# A helical minibinder against a peptidase domain

The target was a Peptidase S24/S26A/S26B/S26C domain-containing protein from Actinomycetes.

Target sequence: MITAVRVTGDSMIPALRPGDWLLVRRGAAIRPGDVVVARRPHGLIVKRAFRLTDEGWWVESDNQRAPGRQDSWNFGAVPADDVVGRVVARYWPWPLRLFWRAR

Starting binder sequence: NEDEKFLRDAKFLYDTIAELLADISDDMSPEEVDNLIHPAERIIKNVKKHPLRNSPPAKKALNVAEKALKKLKKVKAKQ

All structures and all changes in binding described here were computed, and none was checked by experiment.

## Helix 1 beside target R25 and L96

The first candidate carried E19Y, in helix 1 of the binder, and was expected to be a much weaker binder than the starting design. Binder E19 had formed a salt bridge with target R25. Tyrosine removed the negative charge and put a bulky ring in its place. The model could not place this candidate on the target with confidence, so its contacts were unknown, and lost charge and added bulk were only plausible causes. The starting design remained the reference, meaning the best design so far, on which each new candidate was built and against which it was judged.

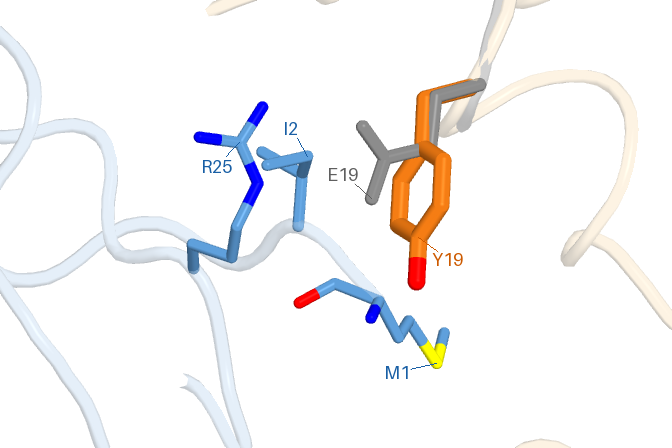
E19Y laid onto the earlier design's pose, with the old side chain in gray, the new one in orange and target M1, I2 and R25 in blue. Throughout, dashed lines are the polar contacts of just the one model drawn; the text goes by what most predictions agree on, which may be fewer bonds.

K5R, near the start of the same helix, left predicted binding about the same. Binder K5 had donated a hydrogen bond to the backbone of target L96, whereas arginine only grazed that residue. Binder D9 gained packing against target L98, as did binder E19 against target R25, while binder F12 lost touch with target L96. The charge was conserved, and the small gains and losses may have cancelled out. The edit was not kept.

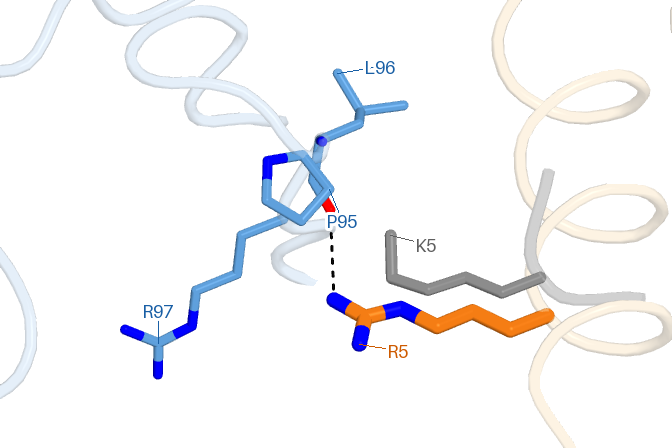
K5R on the binder, shown with target P95, L96 and R97.

For E19R, the predicted effect was negative. The salt bridge gave way to a positive side chain close to the equally positive target R25. Binder D9 picked up a contact with target L98 and binder D23 a hydrogen bond to the backbone of target M1, while binder F12 again parted from target L96. Replacing attraction with repulsion was the likeliest explanation, and the reference kept its glutamate.

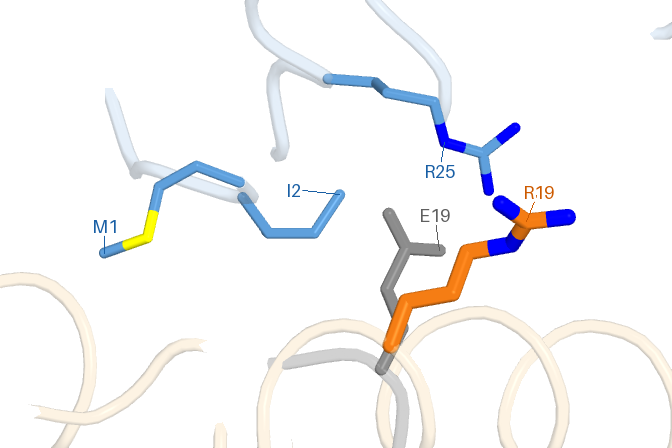
E19R on the binder, next to target M1, I2 and R25.

## Helix 2 against target Y91 and W92

R42K, in helix 2, made the design more likely to bind, by the model. Binder R42 had rested against the aromatic side chains of target Y91 and W92, and lysine did the same. The only new contact lay elsewhere, between binder L36 and target I2. Lysine keeps the positive charge but ends in a smaller group than arginine, so it may have fitted more easily beside the rings, although the contacts alone did not establish why it was favored. This candidate became the reference.

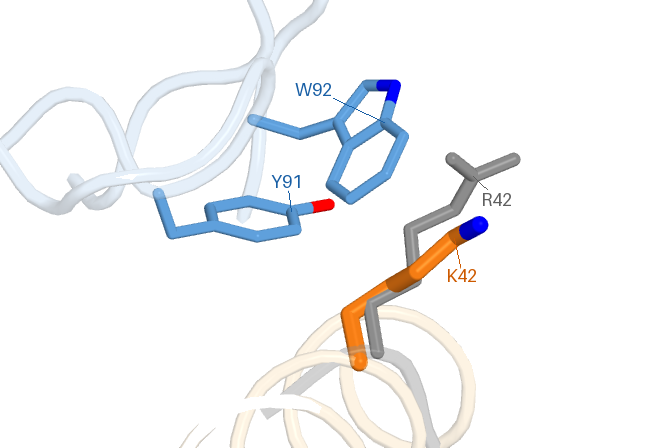
R42K on the binder, beside target Y91 and W92.

## Around the target's N-terminal strand

The candidate with E19I was expected to be a weaker binder than the new reference. In place of the salt bridge to target R25, isoleucine made only glancing contact with target I2 and R25, and binder L36 lost its packing on target I2. A hydrophobic side chain might seem a reasonable neighbor for I2, but it apparently offered too little to make up for the missing negative charge. The edit was dropped.

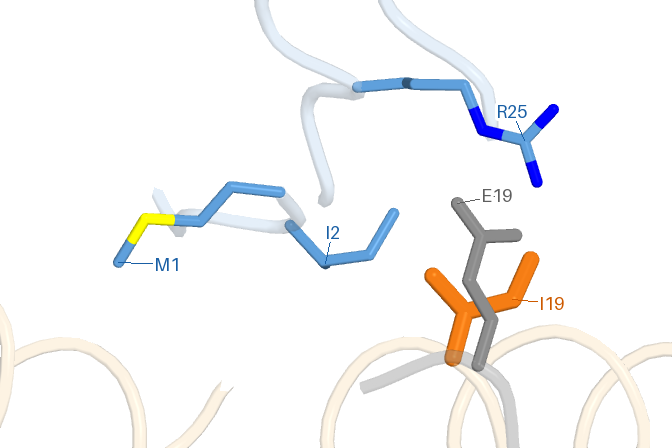
E19I on the binder, with target M1, I2 and R25 nearby.

L36F, in helix 2, had a negative predicted effect. Binder L36 had lain against target I2 and T3, and the larger phenylalanine reached target A4 as well. Binder E19 also gained packing on target I2 and a hydrogen bond to the backbone of target M1. However, the salt bridge between binder E32 and target R26 disappeared, as did the contact of binder K42 with target Y91. Making room for the ring seemed to cost interactions worth more than those it added, and leucine stayed.

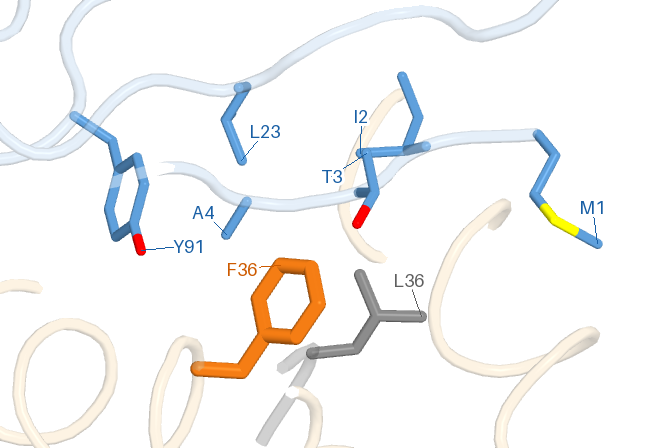
L36F on the binder, among target M1, I2, T3, A4, L23 and Y91.

With L36A, the design was about as likely to bind as the reference, by the model. Alanine was too short to hold the contacts with target I2 and T3, although binder E19 now leaned on target I2. Taken with the phenylalanine result, this suggested that leucine's packing contributed little and that the position tolerated a smaller side chain better than a larger one. The reference did not change.

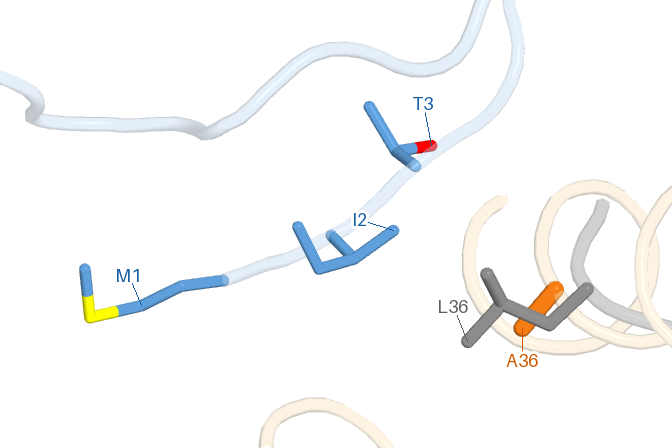
L36A on the binder, facing target M1, I2 and T3.

## The loop at target W94

I43Y, further along helix 2, was expected to give a much weaker binder. Binder I43 had only brushed target W94, and tyrosine packed against it. Binder D9 also gained contact with target L98. The losses were spread across the interface: binder F12 left target A89, binder L36 left target I2, and binder H38 no longer formed its hydrogen bond to target Y91. A reasonable inference was that the larger side chain disturbed the seating of both helices, outweighing the local gain. The candidate was set aside.

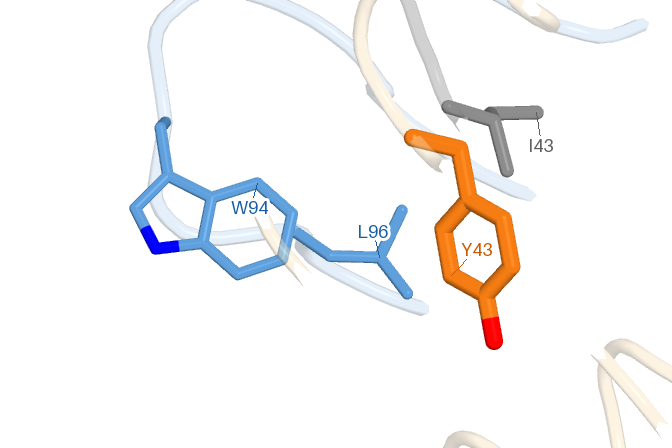
I43Y on the binder, near target W94 and L96.

The predicted effect of N46S, about one helical turn further on, was positive. Binder N46 had packed against target W94, serine kept that contact, and nothing else was gained or lost. The contacts therefore did not explain the improvement, though a shorter polar side chain may have sat more comfortably against the broad tryptophan ring. The edit was carried forward, and the reference now held R42K+N46S.

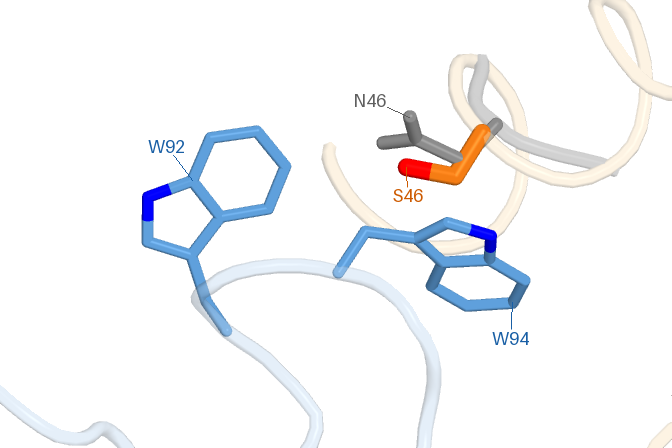
N46S on the binder, alongside target W92 and W94.

F6R, in helix 1, made the design far less likely to bind, by the model. Binder F6 had made only marginal contact with target W94, and arginine found no lasting partner on the target. Even so, the binder's pose shifted. Binder K5 lost its hydrogen bond to the backbone of target L96, binder D9 moved from target L96 to L98, and binder F12 lost target A89 while gaining target W100. The phenylalanine may have supported the binder's own structure or its orientation by this loop, a role that target contacts would hardly reveal. F6 was retained.

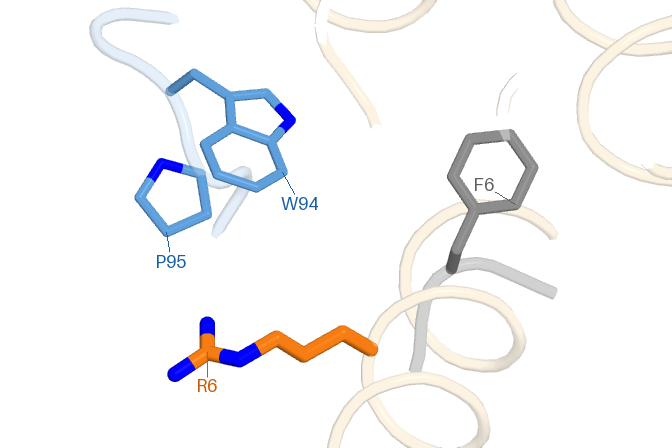
F6R on the binder, shown with target W94 and P95.

## The strand from target L23 to R26

For E32V, early in helix 2, the predicted effect was strongly negative. Binder E32 had formed a salt bridge with target R26, whereas the short, uncharged valine merely skimmed target T3. No other contact changed, which pointed to the lost charge pair as the main cause. Valine is also less suited to a helix than glutamate, and that may have added to the cost. The reference stood.

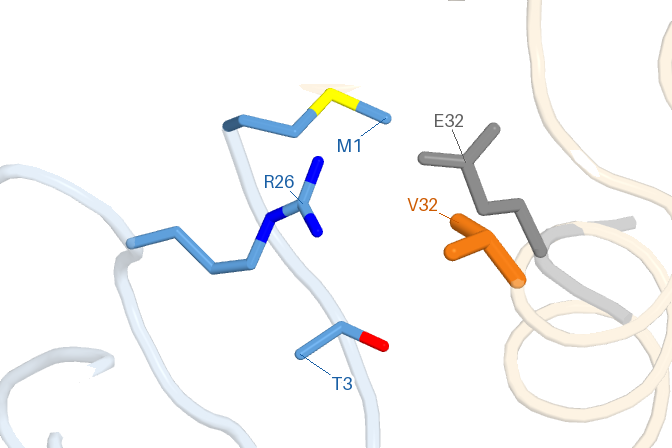
E32V on the binder, with target M1, T3 and R26.

The candidate with T16M, in the middle of helix 1, was expected to be a weaker binder. Binder T16 had packed against target I2, and methionine kept that contact while extending to target L23. Meanwhile, binder F12 came away from target A89 and L96, and binder L36 from target T3. As with L36F and I43Y, a larger side chain appeared to win local contact at the expense of packing elsewhere. The edit was not adopted.

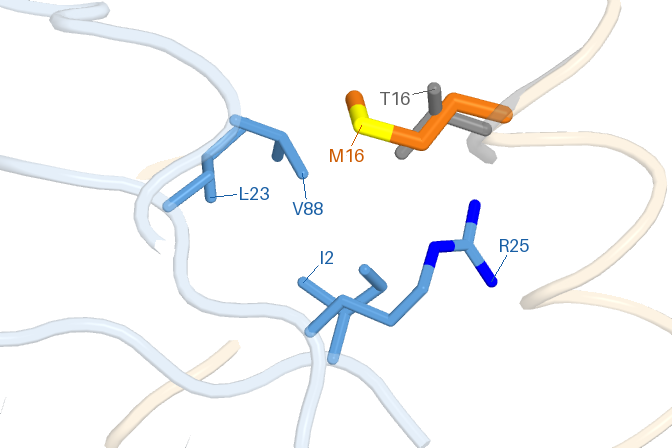
T16M on the binder, amid target I2, L23, R25 and V88.

## Both helices near target W94

S46Q left the design less likely to bind, by the model. Binder S46 had touched only target W94, while glutamine reached both W92 and W94, with no changes elsewhere. The added contact did not account for the decline. Serine had now been preferred to both asparagine and glutamine, which was consistent with a site that suited a small side chain, and it remained in the reference.

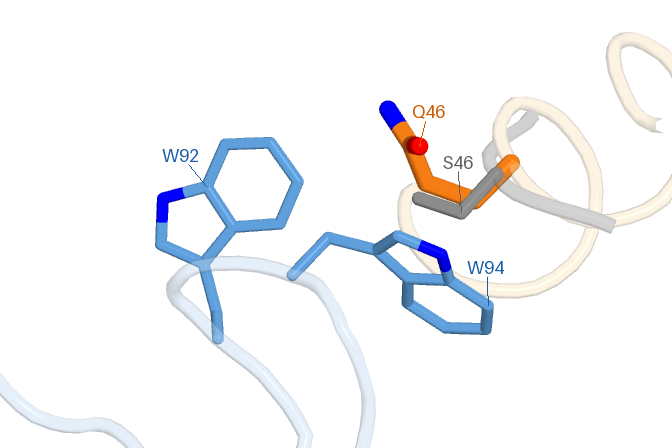
S46Q on the binder, beside target W92 and W94.

F6L was expected to produce a much weaker binder. The faint contact of binder F6 with target W94 was gone, leucine made no stable contact of its own, and the only other change was new packing of binder R8 on target W100. These differences seemed too small to explain so large an effect. Since leucine is hydrophobic and still fared badly, as arginine had, the position probably needed the size or flat shape of the aromatic ring. The candidate was discarded.

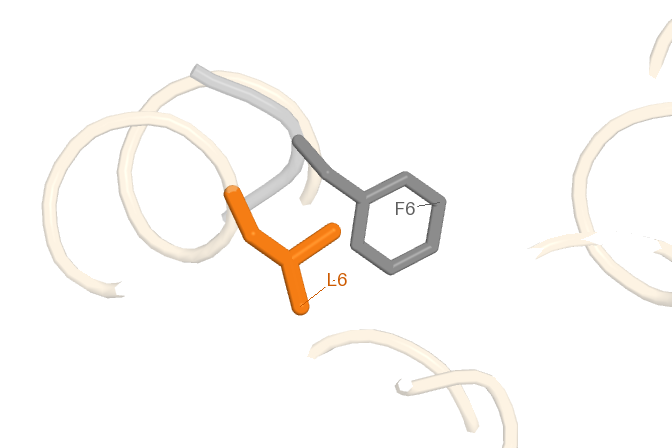
F6L with the old binder laid onto the new pose and no target residue close enough to be drawn.

## Facing target R25 and Y91

The predicted effect of E19D was neutral. Aspartate is one methylene group shorter than glutamate, and it held neither the salt bridge to target R25 nor any other steady target contact. Yet tyrosine, arginine and isoleucine had all been unfavorable here, and aspartate was the only replacement that kept the negative charge. This suggested that an acidic group in the neighborhood of R25 mattered more than a direct salt bridge. E19 stayed in the reference.

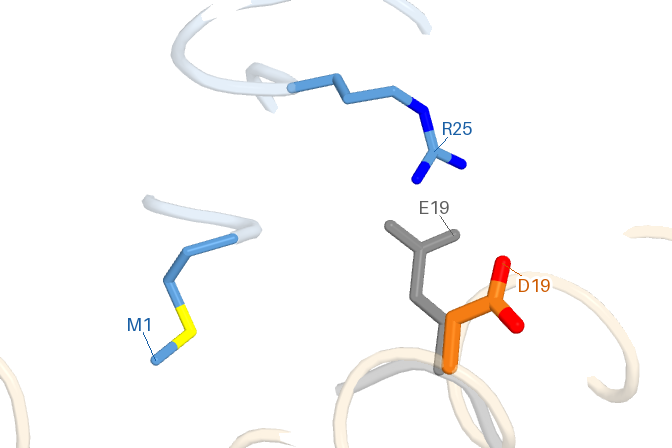
E19D on the binder, near target M1 and R25.

P39A, in the middle of helix 2, was expected to give a stronger binder. Binder P39 had packed against target A4, L23 and Y91, and alanine kept only the contact with Y91. Elsewhere, binder N35 gained packing on target W21, and binder E19 on target I2. Proline cannot donate a backbone hydrogen bond and often bends a helix, whereas alanine favors a regular one. The benefit may thus have come from a better-formed helix that presented neighboring side chains to the target. The edit was kept.

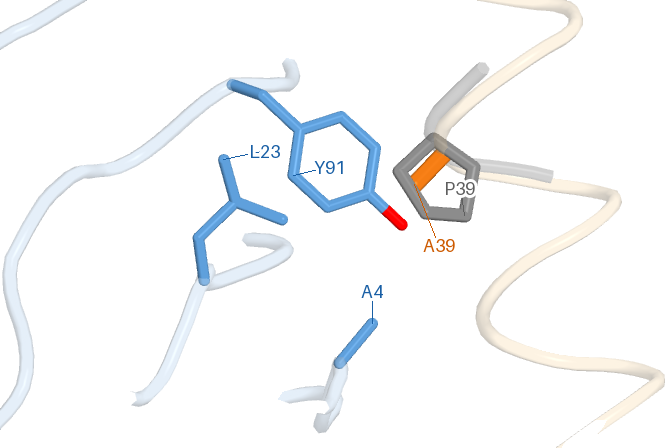
P39A on the binder, opposite target A4, L23 and Y91.

## The interface as a whole

The best design overall carried P39A+R42K+N46S and was expected to be a much stronger binder than the starting design, with a confidently modelled interface. Each retained edit lay in helix 2 and made a side chain smaller.

Final binder sequence: NEDEKFLRDAKFLYDTIAELLADISDDMSPEEVDNLIHAAEKIIKSVKKHPLRNSPPAKKALNVAEKALKKLKKVKAKQ

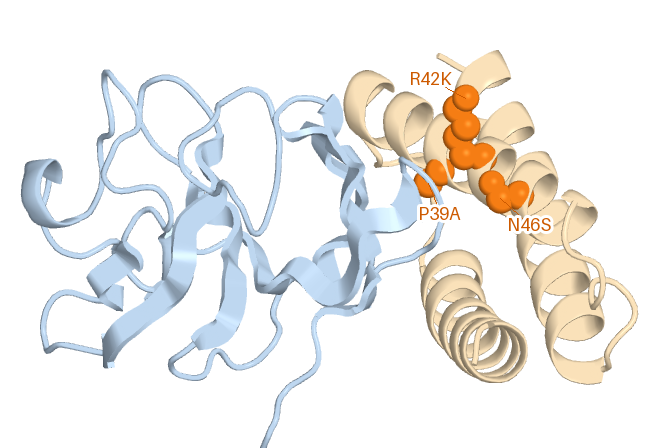
The whole final complex, with the target in pale blue, the binder in pale orange and the side chains that differ from the start as orange spheres.

The predictions favored a binder that covered the target's hydrophobic strands and W94 loop with two helices. In helix 1, the aromatic binder F12 lay against target V88, A89, L96 and L98, binder L13 met target W94 and L96, and binder T16 and L20 covered target I2. At either end, binder K5 and D23 formed hydrogen bonds to the backbone of target L96 and M1, respectively. In helix 2, binder N35 bonded to the backbone of target A4, and binder H38 packed on target W21 and Y91 with a hydrogen bond to the latter. Binder A39, K42, I43, S46 and V47 lined the aromatic stretch of target Y91, W92 and W94. Many of these positions were never edited, so their roles rested on the modelled contacts alone.

Where edits tested the binder, the predictions favored acidic residues opposite target R25 and R26: glutamate or aspartate at position 19 and glutamate at 32. They also favored phenylalanine at 6, alanine over proline at 39, lysine over arginine at 42 and the small serine at 46. They disfavored removing either negative charge, replacing the ring at position 6, and adding bulk at 16, 36, 43 or 46, where larger side chains touched more of the target yet lowered predicted binding.